# A minibinder against a Halieaceae beta-lactamase

The target is a beta-lactamase from Halieaceae.

Target sequence: MKYLITAFLLCASTASLGNNLEALVDELQSRELSLETIAALVQLDNPRLKVGYGLCEAAGQPLCKPDGSLGYGLCEVADGTLCKKNGSLGYGLCMLAGSKNCREKGSLGYGLCVMAGEKNCKP

Starting binder: NLIESPFFRKTMRKVYKIYQDLKSGKKSLKEVVSDLIELIRELLSSDEDPEIVRMLVFIIIAVIIFIVEKNN

A model of the two together, with the target as the first chain:
């Protein structure tokens, strides 16, 4: 926890992810979550923060892509073969679940369905 | 090793159910975000393996961001 949160704070570029994320931060603060968790929420899928790269490095992989998406990072944590640099969040969850049917732009719904262990997940 | 944890799978099942309530229209975006935030609080208060908790918190935060960006 400490290293990932610290890395987010140290690597934070102040480039806004949009007004929707600022509203999310306000919502989370009203619910008394820690500042470190809120900072991670704001910047988690920002390519400049290299979250996907950081996950790949933490997994000990030899050739991490510096501009890899969060889905890419999750695939590398899963030790997946041929992890796609621009994999969606759904792709990353699908790869983490060990499915053979993971598409680079796979939907979040499919990724969550496979992670939940459901039988009839529809891509 | 993450998929070997019953706790990890159980938590992901909860996330999936919450997401399905959003997609079916059973719950609003605000209600779903609230449910996901409460799940994060439960995880951070748990006695479970800290590495598993950390990964689950990251995944849930990523789901929240995705939902907010796609649904306003």
């Amino acid at each position: 926890m400490k290293y990932l949160i610290t890395a987010f704070l140290l690597c934070a570029s102040t480039a806004s992810l949009g007004n929707n994320l600022e509203a999310l931060v306000d919502e989370l603060q009203s619910r008394e979550l820690s500042l470190e968790t809120i900072a991670a929420l704001v910047q988690l899928d920002n390519p400049r923060l290299k979250v996907g790269y950081g996950l790949c490095e933490a997994a000990g992989q030899p050739l991490c892509k510096p501009d890899g998406s969060l889905g890419y990072g999750l695939c590398e944590v899963a030790d997946g073969t041929l992890c796609k640099k621009n994999g969606s969040l759904g792709y990353g969850l699908c790869m983490l679940a060990g499915s053979k049917n993971c598409r680079e732009k796979g939907s979040l719904g499919y990724g969550l369905c496979v992670m939940a262990g459901e039988k009839n997940c529809k891509p | 090793n993450l998929i070997e944890s019953p706790f990890f799978r159980k938590t992901m099942r909860k996330v999936y159910k919450i997401y399905q309530d959003l997609k079916s229209g059973k719950k609003s975006l605000k209600e779903v975000v609230s449910d996901l935030i409460e799940l994060i609080r439960e995880l951070l208060s748990s006695d479970e393996d800290p590495e598993i908790v950390r990964m689950l918190v990251f995944i849930i935060i990523a789901v929240i961001i995705f939902i907010v960006e796609k649904n306003n």

All structures and outcomes described here are computational predictions, not laboratory measurements.

## Helices 1 and 2

Round 1 changes the binder's leucine 2 to valine, isoleucine 3 to leucine, tyrosine 16 to leucine and asparagine 72 to valine. It ranks worse than the starting design, which remains the reference, the best design so far. On helix 1, Tyr16 lies against the target's Leu112, Cys113, Ala116 and Glu118, and the shorter leucine no longer reaches Glu118. Binder residue 3 moves from the target's Ala97 to Leu96, while residues 2 and 72 lose faint contacts. Losing the broad aromatic ring may contribute, but that mutation is not tested alone.

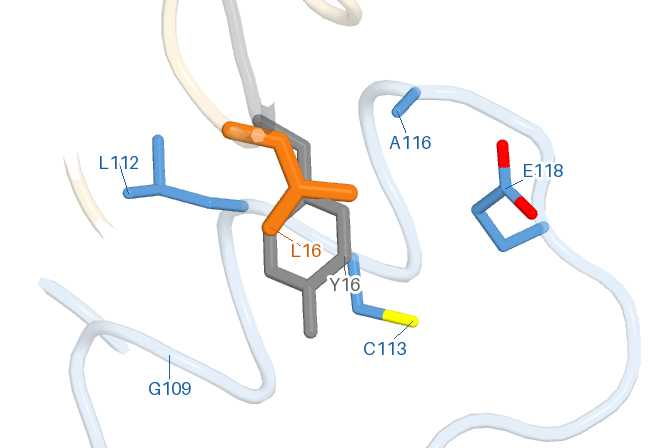
Tyrosine 16 to leucine, with the old side chain gray, the new one orange, and target residues including Leu112, Ala116 and Glu118 blue. Dashes in these pictures mark polar contacts in a single prediction; some don't hold up in repeat predictions, and the text doesn't count them.

Round 2 combines arginine 13 to lysine, arginine 41 to glutamate and phenylalanine 66 to threonine, and ranks about the same, so the reference stands. Lys13 preserves the hydrogen bond to the backbone of target Ala116, and Thr66 on helix 3 still meets target Leu108. On helix 2, Glu41 gives up arginine's hydrogen bond to the backbone of target Arg31, apparently at little cost.

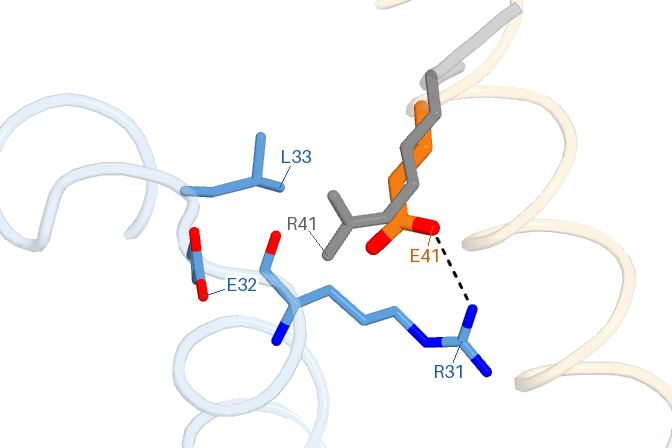
Arginine 41 to glutamate, beside the target's Arg31, Glu32 and Leu33.

In round 3, tyrosine 16 to leucine, valine 33 to tyrosine and serine 34 to valine rank level with the reference and are not kept. Leu16 holds only the target's Leu112 and Cys113, but the binder shifts, and Tyr33 and Ile37 on helix 2 gain contact with target Leu35. That new packing may offset a loss at position 16, or leucine may simply be tolerable there.

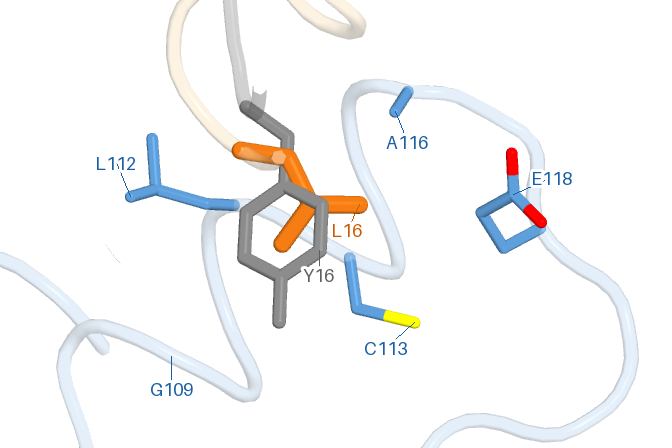
Tyrosine 16 to leucine, shown with the target's Leu112, Cys113, Ala116 and Glu118.

## The central face of helix 3

Round 4 makes a single mutation, phenylalanine 58 to proline, which ranks worse. Phe58 rests against target Leu44, whereas the proline, in a shifted binder, only grazes the target's Leu21, Val51 and Leu70. Proline offers less hydrophobic surface and lacks the amide hydrogen used in helical hydrogen bonding, and either could matter in this sequence.

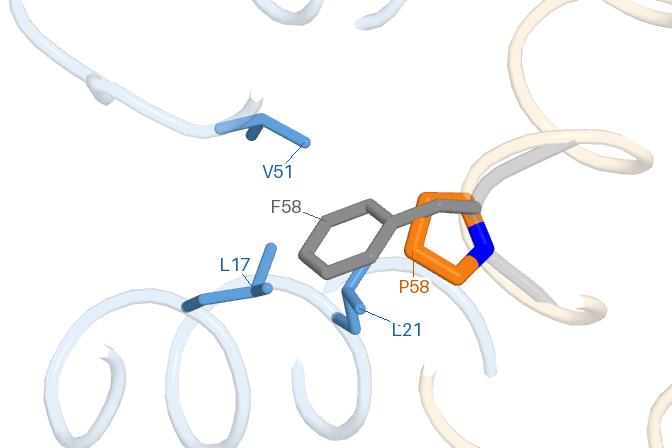
Phenylalanine 58 to proline near the target's Leu17, Leu21 and Val51, with the old binder overlaid on the new pose.

Round 5 brings isoleucine 3 to leucine, arginine 13 to asparagine, lysine 30 to arginine and phenylalanine 58 to glycine. The design ranks far worse. It cannot be placed reliably on the target, so there are no new contacts to inspect. Glycine removes the ring that meets target Leu44 and may loosen helix 3, though the contacts of Ile3 with target Ala97 and Arg13 with target Ala116 are also at stake.

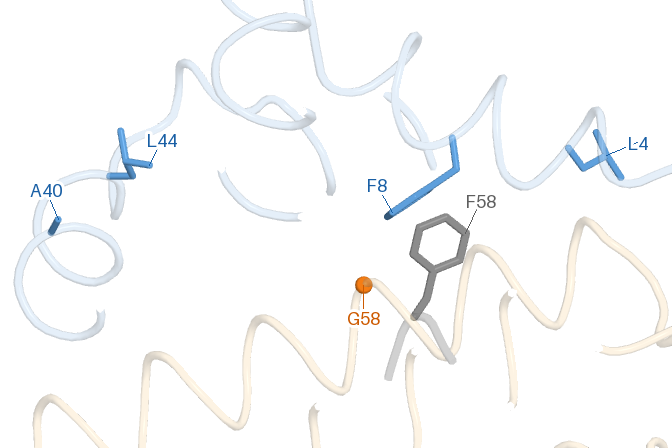
Phenylalanine 58 to glycine, with the target's Leu4, Phe8, Ala40 and Leu44.

With lysine 30 to serine, phenylalanine 58 to proline and phenylalanine 66 to glutamate, round 6 ranks better and becomes the reference. The binder shifts, and Pro58 brushes the target's Phe8, Val51 and Leu70. Glu66 keeps the contact with target Leu108, presumably through its methylene groups, and residue 30 has no stable contact before or after. These contacts do not explain the gain. Since proline alone ranks worse, its effect seems to be changed or outweighed by one or both accompanying mutations.

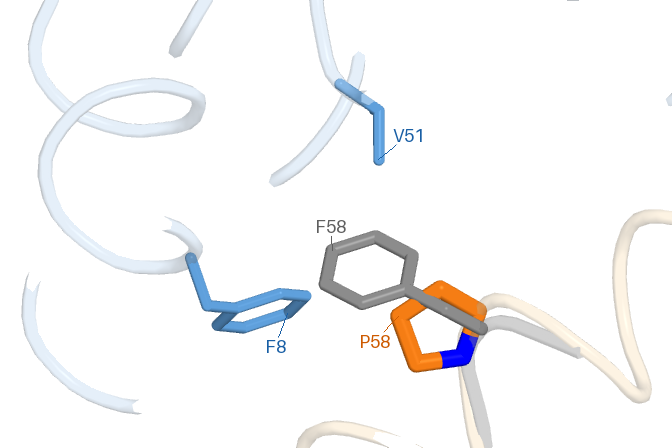
Phenylalanine 58 to proline beside the target's Phe8 and Val51, with the old binder superposed on the new pose.

Round 7, isoleucine 67 to valine, leaves the ranking essentially unchanged, and Ile67 stays. Although the binder moves, either side chain only skims target Leu108, so the missing methyl group probably has little to do.

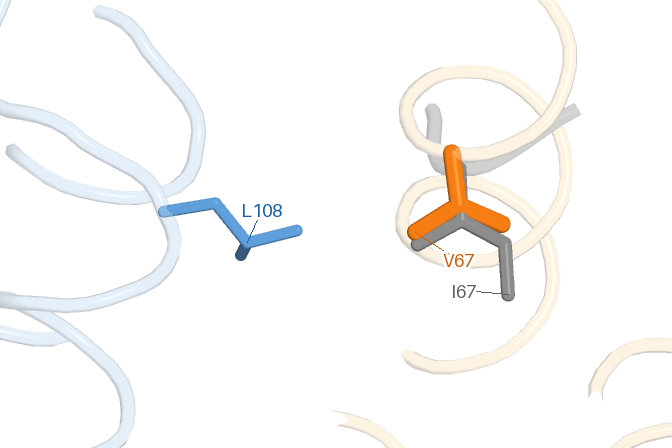
Isoleucine 67 to valine, next to the target's Leu108.

Alanine 62 to glycine, alone in round 8, ranks better and is carried forward. Ala62 sits against target Leu89, while glycine makes only light contact with that residue and target Leu70. Glycine usually costs helix stability, and the contacts show no obvious compensation. One possibility is that the methyl group crowds this leucine surface, and helix 3 settles more comfortably without it.

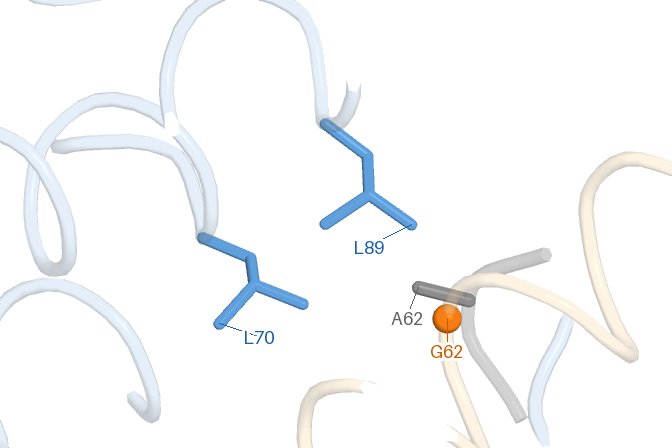
Alanine 62 to glycine, with the target's Leu70 and Leu89.

## Helix 1 and the edges of the interface

Round 9 changes methionine 12 to leucine, tyrosine 16 to tryptophan, isoleucine 64 to tyrosine and asparagine 72 to histidine, and ranks worse. Leu12 still meets target Met115, Trp16 keeps the tyrosine's partners, and Tyr64 gains packing against the target's Leu35 and Ile38. His72 has no lasting contact. As the binder shifts, helix 2 loses contacts with the target's Val25, Asp26 and Gln29. The added bulk may disturb the fit, but no single mutation can be blamed.

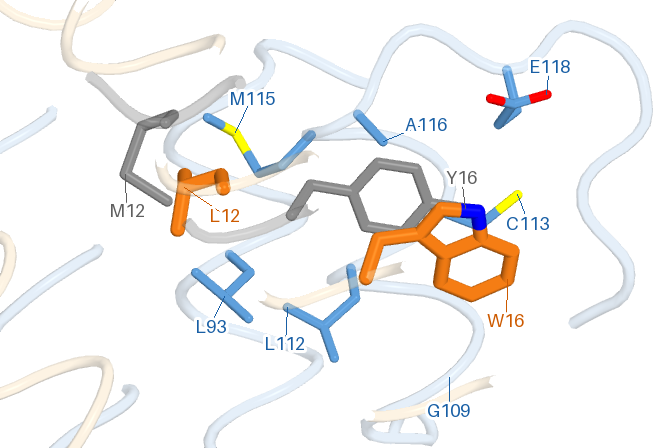
Tyrosine 16 to tryptophan and methionine 12 to leucine, with target residues including Leu112, Met115 and Glu118.

Round 10 takes leucine 29 to lysine, ranks about the same and is not adopted. This helix 2 position loses its hydrophobic contact with target Leu35. The binder's Arg41 also trades its salt bridge to target Asp26 for packing against target Leu33, which suggests that helix 2 has several comparable ways to sit.

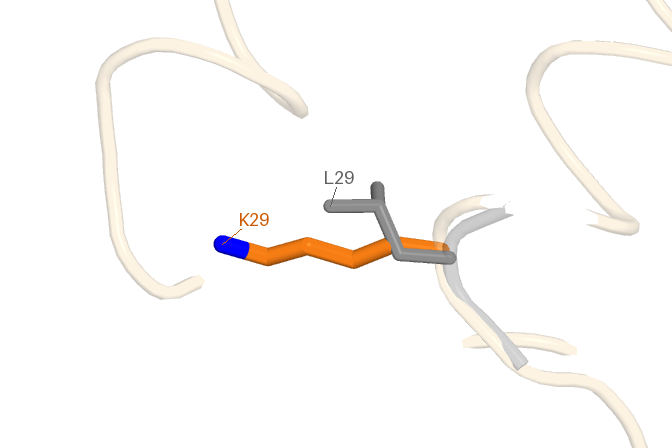
Leucine 29 to lysine, with the old binder overlaid on the new pose and no target residue near enough to show.

Arginine 41 to serine, isoleucine 67 to leucine and valine 68 to isoleucine make no appreciable difference in round 11, so the reference holds. Serine loses arginine's salt bridge to target Asp26 and hydrogen bond to target Gln29. Residue 68 leaves target Ala39, while Leu67 lies more fully against target Leu108. Either the polar contacts are worth little, as is common near solvent, or new packing balances their loss.

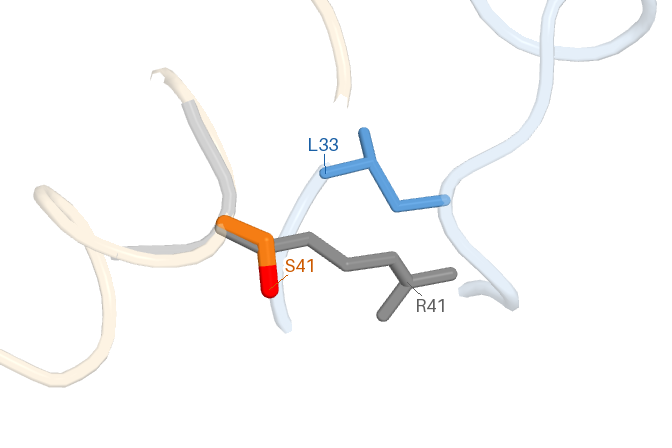
Arginine 41 to serine near the target's Leu33, with the old binder superposed on the new pose.

In round 12, glutamate 69 to leucine ties with the reference and is set aside. Near the end of helix 3, Glu69 forms a hydrogen bond to target Gln43, whereas leucine finds no stable partner. That bond appears dispensable.

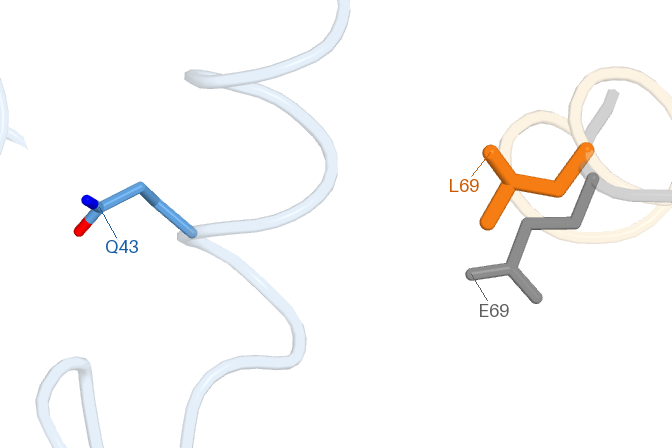
Glutamate 69 to leucine, beside the target's Gln43.

Round 13 tries isoleucine 3 to valine, arginine 41 to serine and lysine 70 to glutamine. The ranking hardly moves, and none is retained. Val3 maintains the contact with target Leu96, and residue 70 has no consistent partner in either form. Arg41's links to the target's Asp26 and Gln29 disappear again, this time without new packing, strengthening the inference that they contribute little.

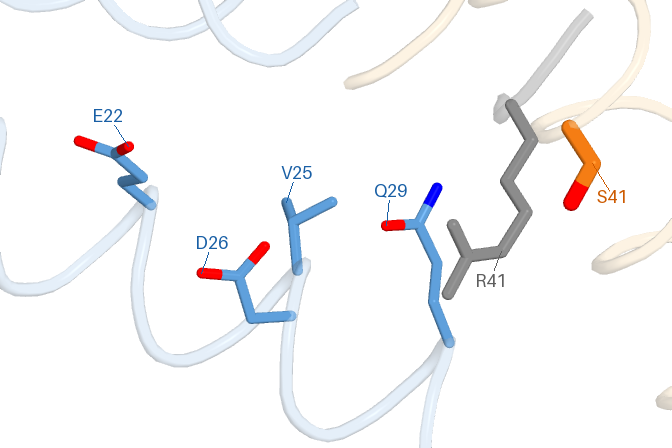
Arginine 41 to serine, with the target's Glu22, Val25, Asp26 and Gln29.

## Along the length of helix 3

Round 14 introduces methionine 55 to glutamine, isoleucine 59 to arginine, isoleucine 64 to arginine and glutamate 66 to arginine. It ranks far worse, and no dependable binding arrangement emerges. In the reference, Ile59 nestles against the target's Leu74 and Leu93, and the other mutated positions face its Val77, Ile38 and Leu108. Burying charges against such a nonpolar surface is a likely cause, although the mutations cannot be separated.

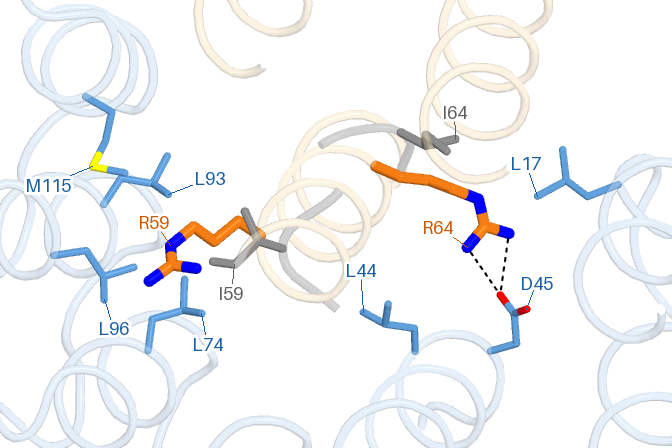
Isoleucine 59 to arginine and isoleucine 64 to arginine, with target residues including Leu44, Leu74 and Leu93.

Leucine 2 to alanine, methionine 55 to leucine, valine 68 to isoleucine and glutamate 69 to tyrosine together rank better in round 15, giving a new reference. Leu55 rests against target Val77, which methionine only brushes. As the binder shifts, residue 68 moves from the target's Ala39 to Ile38 and Val42, and Tyr69 replaces the hydrogen bond to target Gln43 with packing against Val42. Residue 2 stays out of contact. Fuller hydrophobic packing at both ends of helix 3 plausibly explains the gain. It depends on context, since Ile68 finds no partner in round 11.

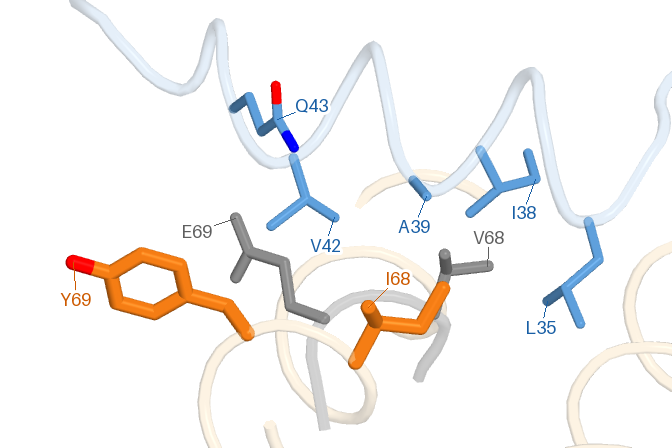
Valine 68 to isoleucine and glutamate 69 to tyrosine, with target residues including Ile38, Val42 and Gln43.

Round 16 returns glycine 62 to alanine and ranks worse, so glycine stays. The restored methyl group again lies against target Leu89, and the binder shifts. This agrees with round 8 and supports the idea that leaving room here is worth more than the extra contact.

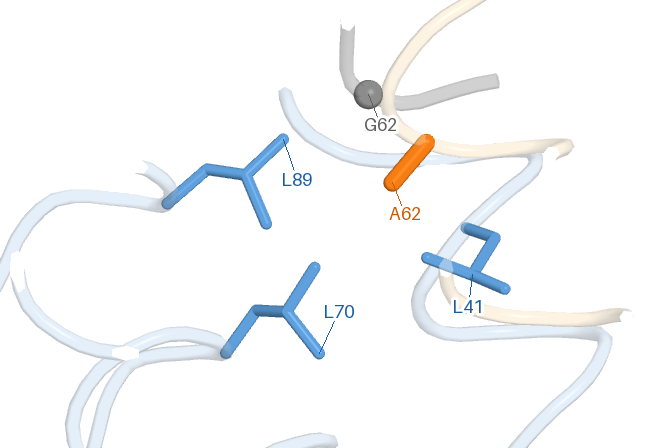
Glycine 62 to alanine, with the target's Leu41, Leu70 and Leu89.

## The whole interface

The best design comes from round 15 and ranks far better than the start, with a confidently predicted interface. It carries Ser30, Pro58 and Glu66 from round 6, Gly62 from round 8, and Ala2, Leu55, Ile68 and Tyr69 from round 15.

Final binder: NAIESPFFRKTMRKVYKIYQDLKSGKKSLSEVVSDLIELIRELLSSDEDPEIVRLLVPIIIGVIIEIIYKNN

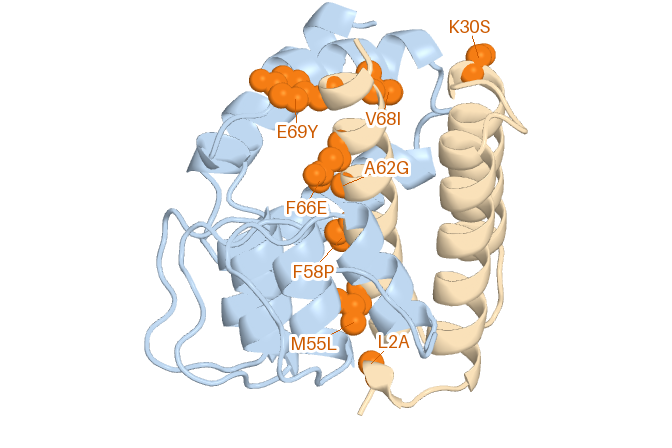
The final complex, with the target pale blue, the binder pale orange and side chains that differ from the start as orange spheres.

The predictions favor a largely hydrophobic helix 3 face along the target's leucine-rich surface. Aliphatic side chains suit it: Leu55 against target Val77, Ile59 against target Leu74 and Leu93, and Val63 against target Leu108. Further along, the binder's Ile65, Ile68 and aromatic Tyr69 gather around target Val42. The clearest single preference is glycine over alanine at position 62. Pro58, beside target Val51, is favored only in combination with Ser30 and Glu66.

On helix 1, the favored design places Phe8 and Met12 against target Met115, and Arg13 against target Ala116. The rings of Tyr16 and Tyr19 cover the target's stretch from Leu108 to Glu118, and neither leucine nor tryptophan at 16 appears in an improved design. The polar contacts made by binder positions 41 and 69 seem to add little to predicted binding.

The predictions argue against loading the hydrophobic face of helix 3 with arginines, introducing Pro58 on its own, or filling the space at position 62 with even a methyl group.